Student: The target is a bacterial DUF309 domain-containing protein: MPTGPESTKKCQDSPSGQLLLGIRQFNAAQWYECHETLELLWIPATGDLRNLYQGIIQLAIALHHWRNGNFSGAVSLLDGGVGYLRKLPQTCLWIDVEGLIRQAESVKEQLASLGRLGMAELDPDCIPKIVTVSV

The starting nanobody is: QVQLVESGGGMVQPGGSLRLSCAASGFTFSDYNMSWVRRAPGKGPEWVSVINPKGSLTSYADSVEGRFTISRDNAKNTLYLQMNSLKPEDTALYYCARESSSLRGGEKDYWGQGTQVTVSS

Folding the sequences together gives this model.
Amino acid sequence: MPTGPESTKKCQDSPSGQLLLGIRQFNAAQWYECHETLELLWIPATGDLRNLYQGIIQLAIALHHWRNGNFSGAVSLLDGGVGYLRKLPQTCLWIDVEGLIRQAESVKEQLASLGRLGMAELDPDCIPKIVTVSV
Amino acid sequence: QVQLVESGGGMVQPGGSLRLSCAASGFTFSDYNMSWVRRAPGKGPEWVSVINPKGSLTSYADSVEGRFTISRDNAKNTLYLQMNSLKPEDTALYYCARESSSLRGGEKDYWGQGTQVTVSS
Repeated sequence: MPTGPESTKKCQDSPSGQLLLGIRQFNAAQWYECHETLELLWIPATGDLRNLYQGIIQLAIALHHWRNGNFSGAVSLLDGGVGYLRKLPQTCLWIDVEGLIRQAESVKEQLASLGRLGMAELDPDCIPKIVTVSV
Repeated sequence: QVQLVESGGGMVQPGGSLRLSCAASGFTFSDYNMSWVRRAPGKGPEWVSVINPKGSLTSYADSVEGRFTISRDNAKNTLYLQMNSLKPEDTALYYCARESSSLRGGEKDYWGQGTQVTVSS
């Protein structure tokens, strides 16, 4: 795996400007754009940071699928994204990872209850937001 | 069959410029993130730059930011790297790479055979 600027960062470090942009996009429901932004961080990344970016990307595209009526795509990528995020400490690059996991699991539970035909009825207050801890 | 063929390398003095090209075939070029990777003598591979499918987003290693510019022409299936203000430490074999996707596990990266860039006084 080639090394890049993200290869030396650790979860205790501050987020890059590009990660902050991805977070803003995620929280503004610009989920496809969030994926495009974070993909470029993910490519050179290794270790925990690679898991963080991949987890957020998969959650973003899961929500994109949900909004477009693709039930199986939404559920599959919620599972995948949570899987990557569970490999991380509770906080990484100032992101509340544990909180994001809880929000993603809540969406998954609601989608399982609503089913394919009811997926549009997902509670809008349950749509995940990425929470950061400023210093 | 995926093929990536780099060209445009050569010998140049410090402060000079070169433009690398990568001709892509055997896949839908416009669907993929593309990278430049370099390998200096005695070192492992170092990521240099990446560009998204549309060419609207780019990222660079700290060591080259401000000096190198990645671009693509999707109509010509060609990736480019404009290298300005070259330094001896930029001496390396430069590879064009088609990147895997964060949405699909297990996808194999593809690299070309590389083009040599030598910066020496």

Where do they meet?

Tutor: Binder S102 in CDR3 hydrogen-bonds to E39, Q54 and Q58 on the target's helices. Binder N33, V50 and E99 gather around target I43, while the framework meets target loop residues P2, P5 and P44. Numbering is sequential along each chain, not an antibody scheme. Every structure, gain, loss and neutral result here is computed rather than measured.

Student: Would I regret ordering L to F at position 57?

Tutor: Probably; predicted binding gets worse. L57 in CDR2 rests against target E36. The variant has no reliable pose, so poor fit of the ring is only a guess.

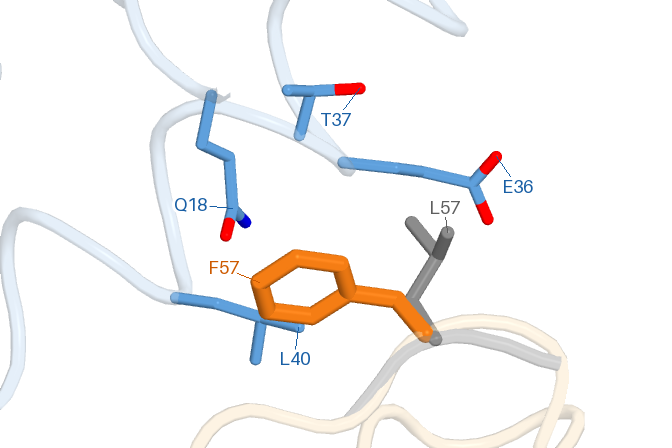
L to F at position 57, overlaid on the earlier pose, with the old side chain gray, the new orange, and target E36, T37 and L40 blue. Each close-up shows one of several predicted models, with close polar atoms joined by dashes; a bond that most other predictions lack is treated as absent in the text.

Student: Any penalty from N to F at position 33 with S to L at position 101?

Tutor: Yes, a large predicted penalty. N33 in CDR1 contacts target I43, and S101 in CDR3 grazes target E39 and W42. The variant cannot be placed confidently, and this round cannot apportion blame.

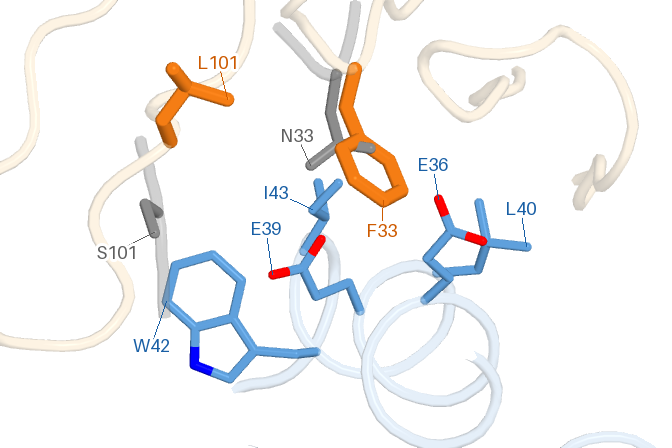
N to F at position 33 and S to L at position 101, with target E39, W42 and I43.

Student: Does S to L at position 101 alone make the binder stick better?

Tutor: No, it is expected to bind worse, though less severely than the pair. Its pose is uncertain, but leucine may be too bulky beside target E39 and W42.

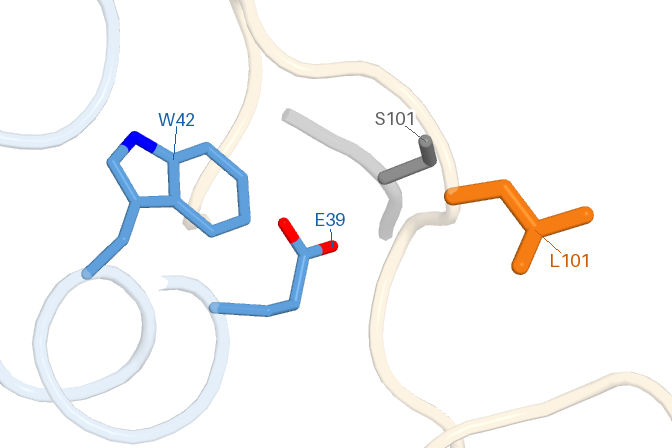
S to L at position 101, overlaid on the earlier pose, with target E39 and W42.

Student: Would S to Y at position 100 bind any differently from the baseline?

Tutor: Yes, more weakly, by prediction. Binder S100 only brushes target E39 and W42. No dependable pose emerges for tyrosine; perhaps CDR3 cannot accommodate a ring here.

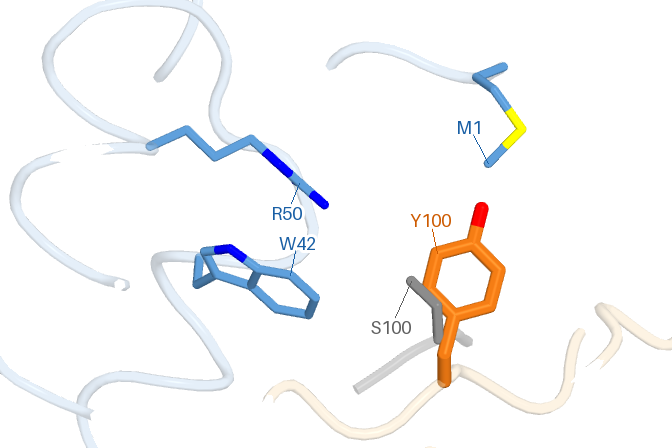
S to Y at position 100, with target M1, W42 and R50.

Student: Does binding rise after L to D at position 57 with S to L at position 101?

Tutor: No, computed binding falls steeply, further than with L101 alone. Aspartate would replace a hydrophobic contact with a negative charge near target E36. Repulsion is plausible, though no trustworthy pose shows it.

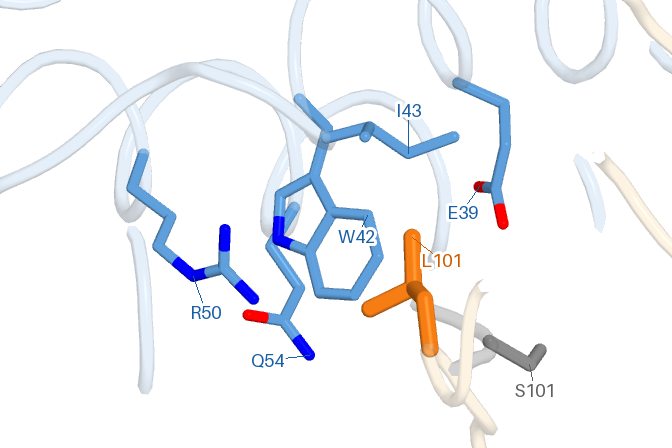
S to L at position 101, overlaid on the earlier pose, with target E39, W42 and Q54.

Student: How does I to M at position 51 with E to S at position 99 change affinity?

Tutor: The prediction raises it, and this pair becomes the baseline. Binder position 51 still skims target L40, and position 99 still meets target I43, so contacts don't explain the gain. Shedding negative charge near an acidic helix might help, but neither change is tested alone.

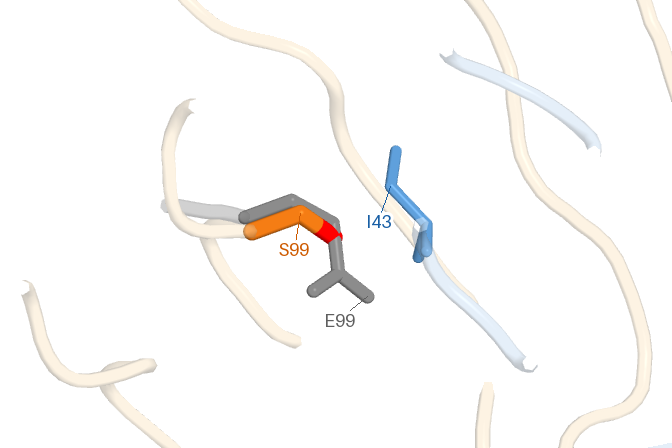
E to S at position 99, with target I43.

Student: Would I regret ordering V to W at position 50 with S to F at position 100?

Tutor: Probably; modelled binding gets much worse. Binder V50 sits against target L40 and I43, while S100 lightly touches target E39, W42 and R50. Either ring could crowd the interface, but the pose is unresolved.

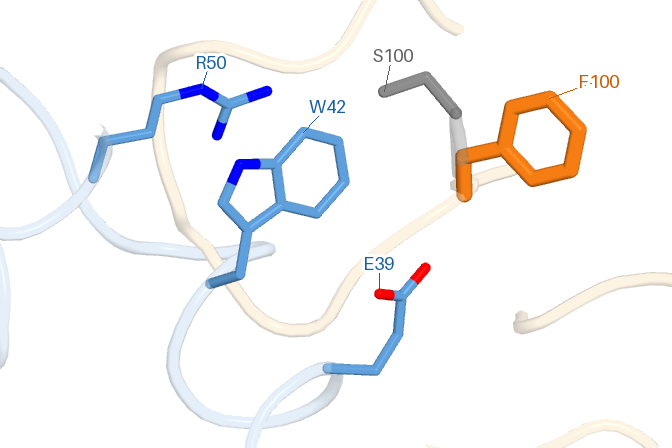
S to F at position 100, overlaid on the earlier pose, with target E39, W42 and R50.

Student: Any penalty from N to Y at position 52?

Tutor: Yes, a heavy one is predicted. N52 in CDR2 just reaches target E36 and L40, and tyrosine yields no convincing pose. Light contact need not mean there is spare room.

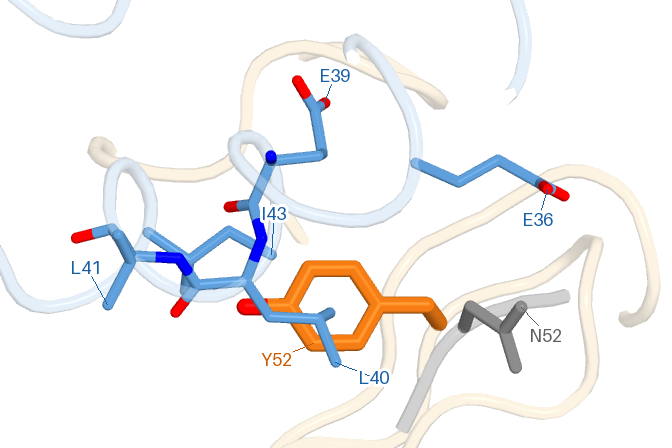
N to Y at position 52, overlaid on the earlier pose, with target E36 and L40.

Student: In your view, does L to Y at position 103 make the binder stick better?

Tutor: Yes, predicted binding improves, and Y103 joins the baseline. Just before this change, binder L103 leans on target I61; tyrosine touches target H35 and L77 as well. Its longer, flat side chain probably fills this spot better.

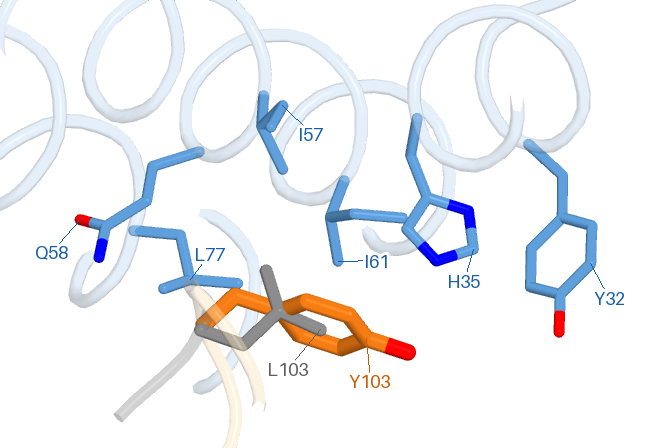
L to Y at position 103, with target H35, I61 and L77.

Student: Would S to W at position 100 bind any differently from that baseline?

Tutor: Yes, far more weakly, by prediction. Serine's glancing contacts give way to packing against target W42, and binder D62 gains target P5, but binder S102 loses its packing against target Q54. All the aromatic variants here fare worse, suggesting that bulk disturbs the loop.

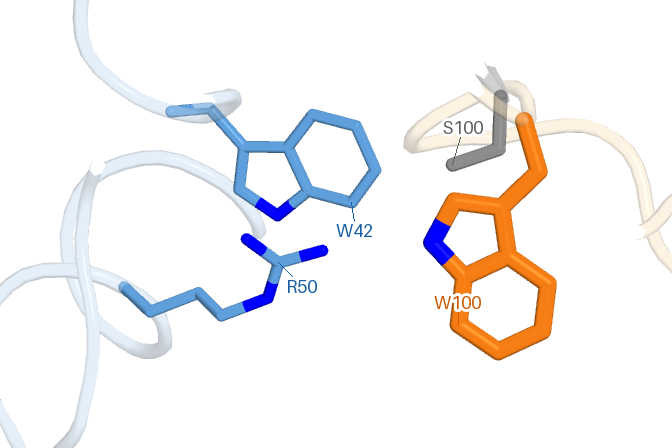
S to W at position 100, with target W42 and R50.

Student: Tell me whether binding rises after S to H at position 102.

Tutor: No, computed binding falls sharply. Serine hydrogen-bonds to target E39 and makes backbone hydrogen bonds to target E39, Q54 and Q58. Histidine keeps only the backbone bond to E39, while adding its own bond to Q54 and packing against Q58. Elsewhere, binder N33 gains a bond to target E39 and binder Y103 reaches target Y32, but binder P45 loses its backbone bond with target T3. Small serine apparently lets the loop sit close enough for the full network.

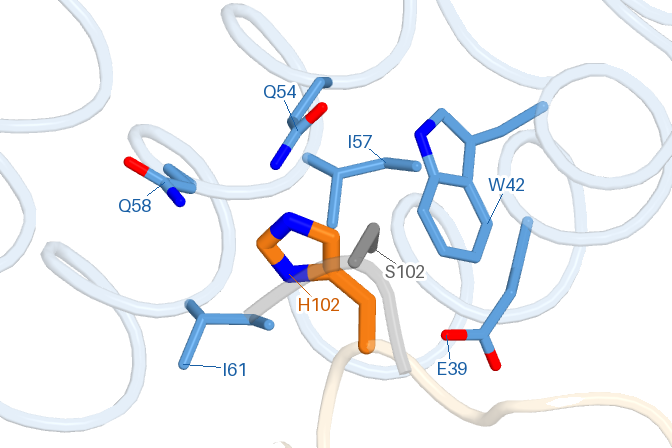
S to H at position 102, with target E39, W42, Q54 and Q58.

Student: How does N to G at position 52 change affinity?

Tutor: Predicted affinity is about the same, so the baseline keeps asparagine. Both residues graze target L40, and binder W111 loses contact with target P2 at no clear cost. The asparagine side chain seems to contribute little.

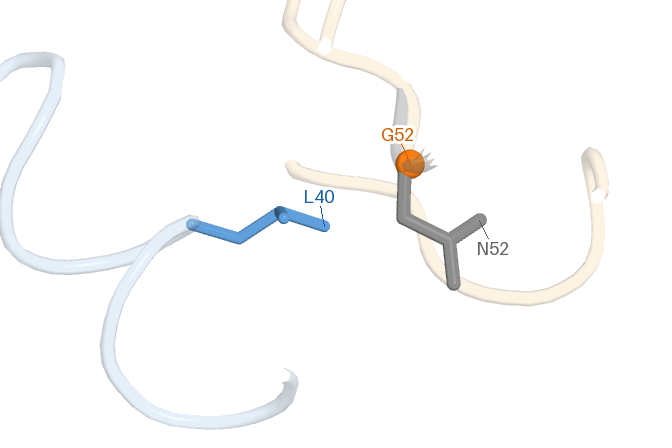
N to G at position 52, with target L40.

Student: Is S to N at position 101 something I'd regret ordering?

Tutor: Probably; binding is expected to worsen. Both residues make only faint contact with target E39 and W42, which leaves the loss unexplained. Together with leucine, it suggests a preference for something small.

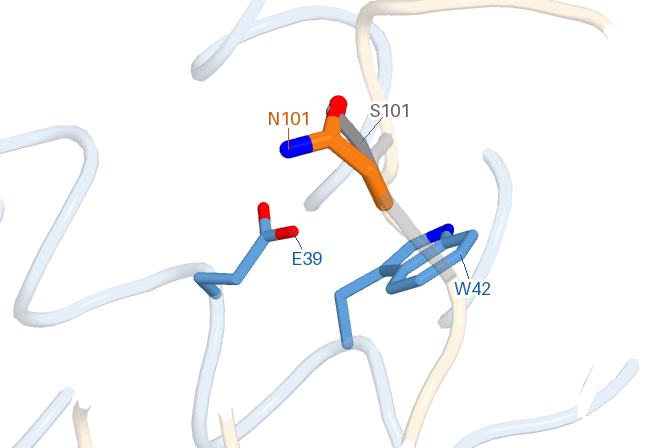
S to N at position 101, with target E39 and W42.

Student: Any penalty from N to F at position 33 by itself?

Tutor: None; it's a predicted bonus, and the baseline takes it. Asparagine touches target I43, whereas phenylalanine spans target E36, E39, L40 and I43. Binder L57 also picks up target L40. The ring likely covers hydrophobic surface, including the glutamates' carbon stems. The earlier loss with F33 involves L101 and a different baseline, so context seems to matter.

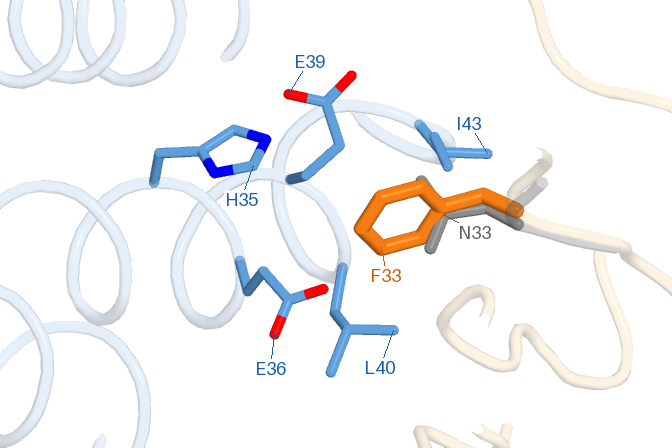
N to F at position 33, with target E36, E39, L40 and I43.

Student: Does F to K at position 33 make the binder stick better?

Tutor: No, modelled binding is much worse, so F33 stays. Lysine forms a salt bridge with target E39 and keeps I43, but gives up E36 and L40. Binder S102 also stops packing against target Q54. An ion pair, costly to strip of water, apparently cannot replace the ring's broad coverage.

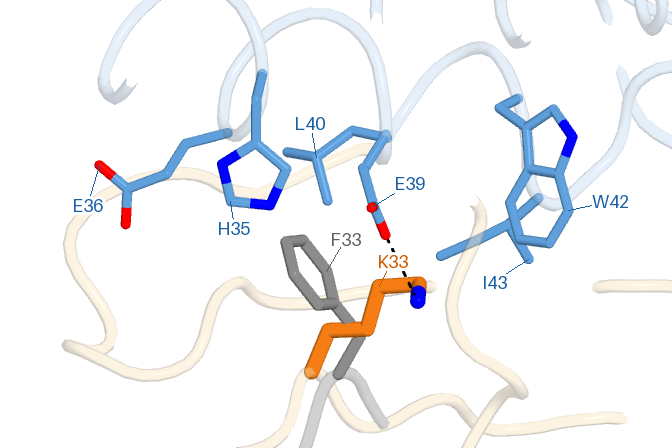
F to K at position 33, with target E36, E39, L40 and I43.

Student: Which variant ranks highest overall?

Tutor: The one carrying F33, M51, S99 and Y103, predicted to bind far better than the start: QVQLVESGGGMVQPGGSLRLSCAASGFTFSDYFMSWVRRAPGKGPEWVSVMNPKGSLTSYADSVEGRFTISRDNAKNTLYLQMNSLKPEDTALYYCARSSSSYRGGEKDYWGQGTQVTVSS

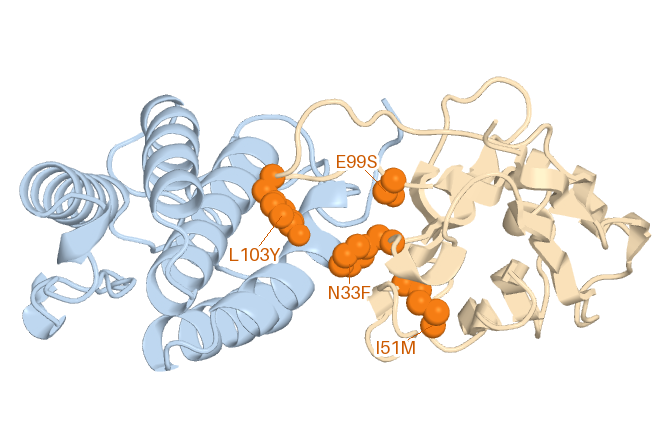
The final complex, with the target pale blue, the binder pale orange, and side chains that differ from the start as orange spheres.

Student: What does this target want from a binder?

Tutor: The predictions favor serine at binder position 102, bonding to target E39, Q54 and Q58, and two aromatic residues: F33 across target E36, E39, L40 and I43, and Y103 against target H35, I61 and L77. Hydrophobic binder residues V50 and L57 help cover target L40, while framework V37, P45, W47 and W111 hold the target's N-terminal loop. Binder M51 and S99 are supported only as a pair.

On the binder, the predictions also favor keeping small serines at 100 through 102, and avoiding rings at 52 and 57 and lysine at 33. Tryptophan at 50 and aspartate at 57 look risky too, though each appears only alongside another change.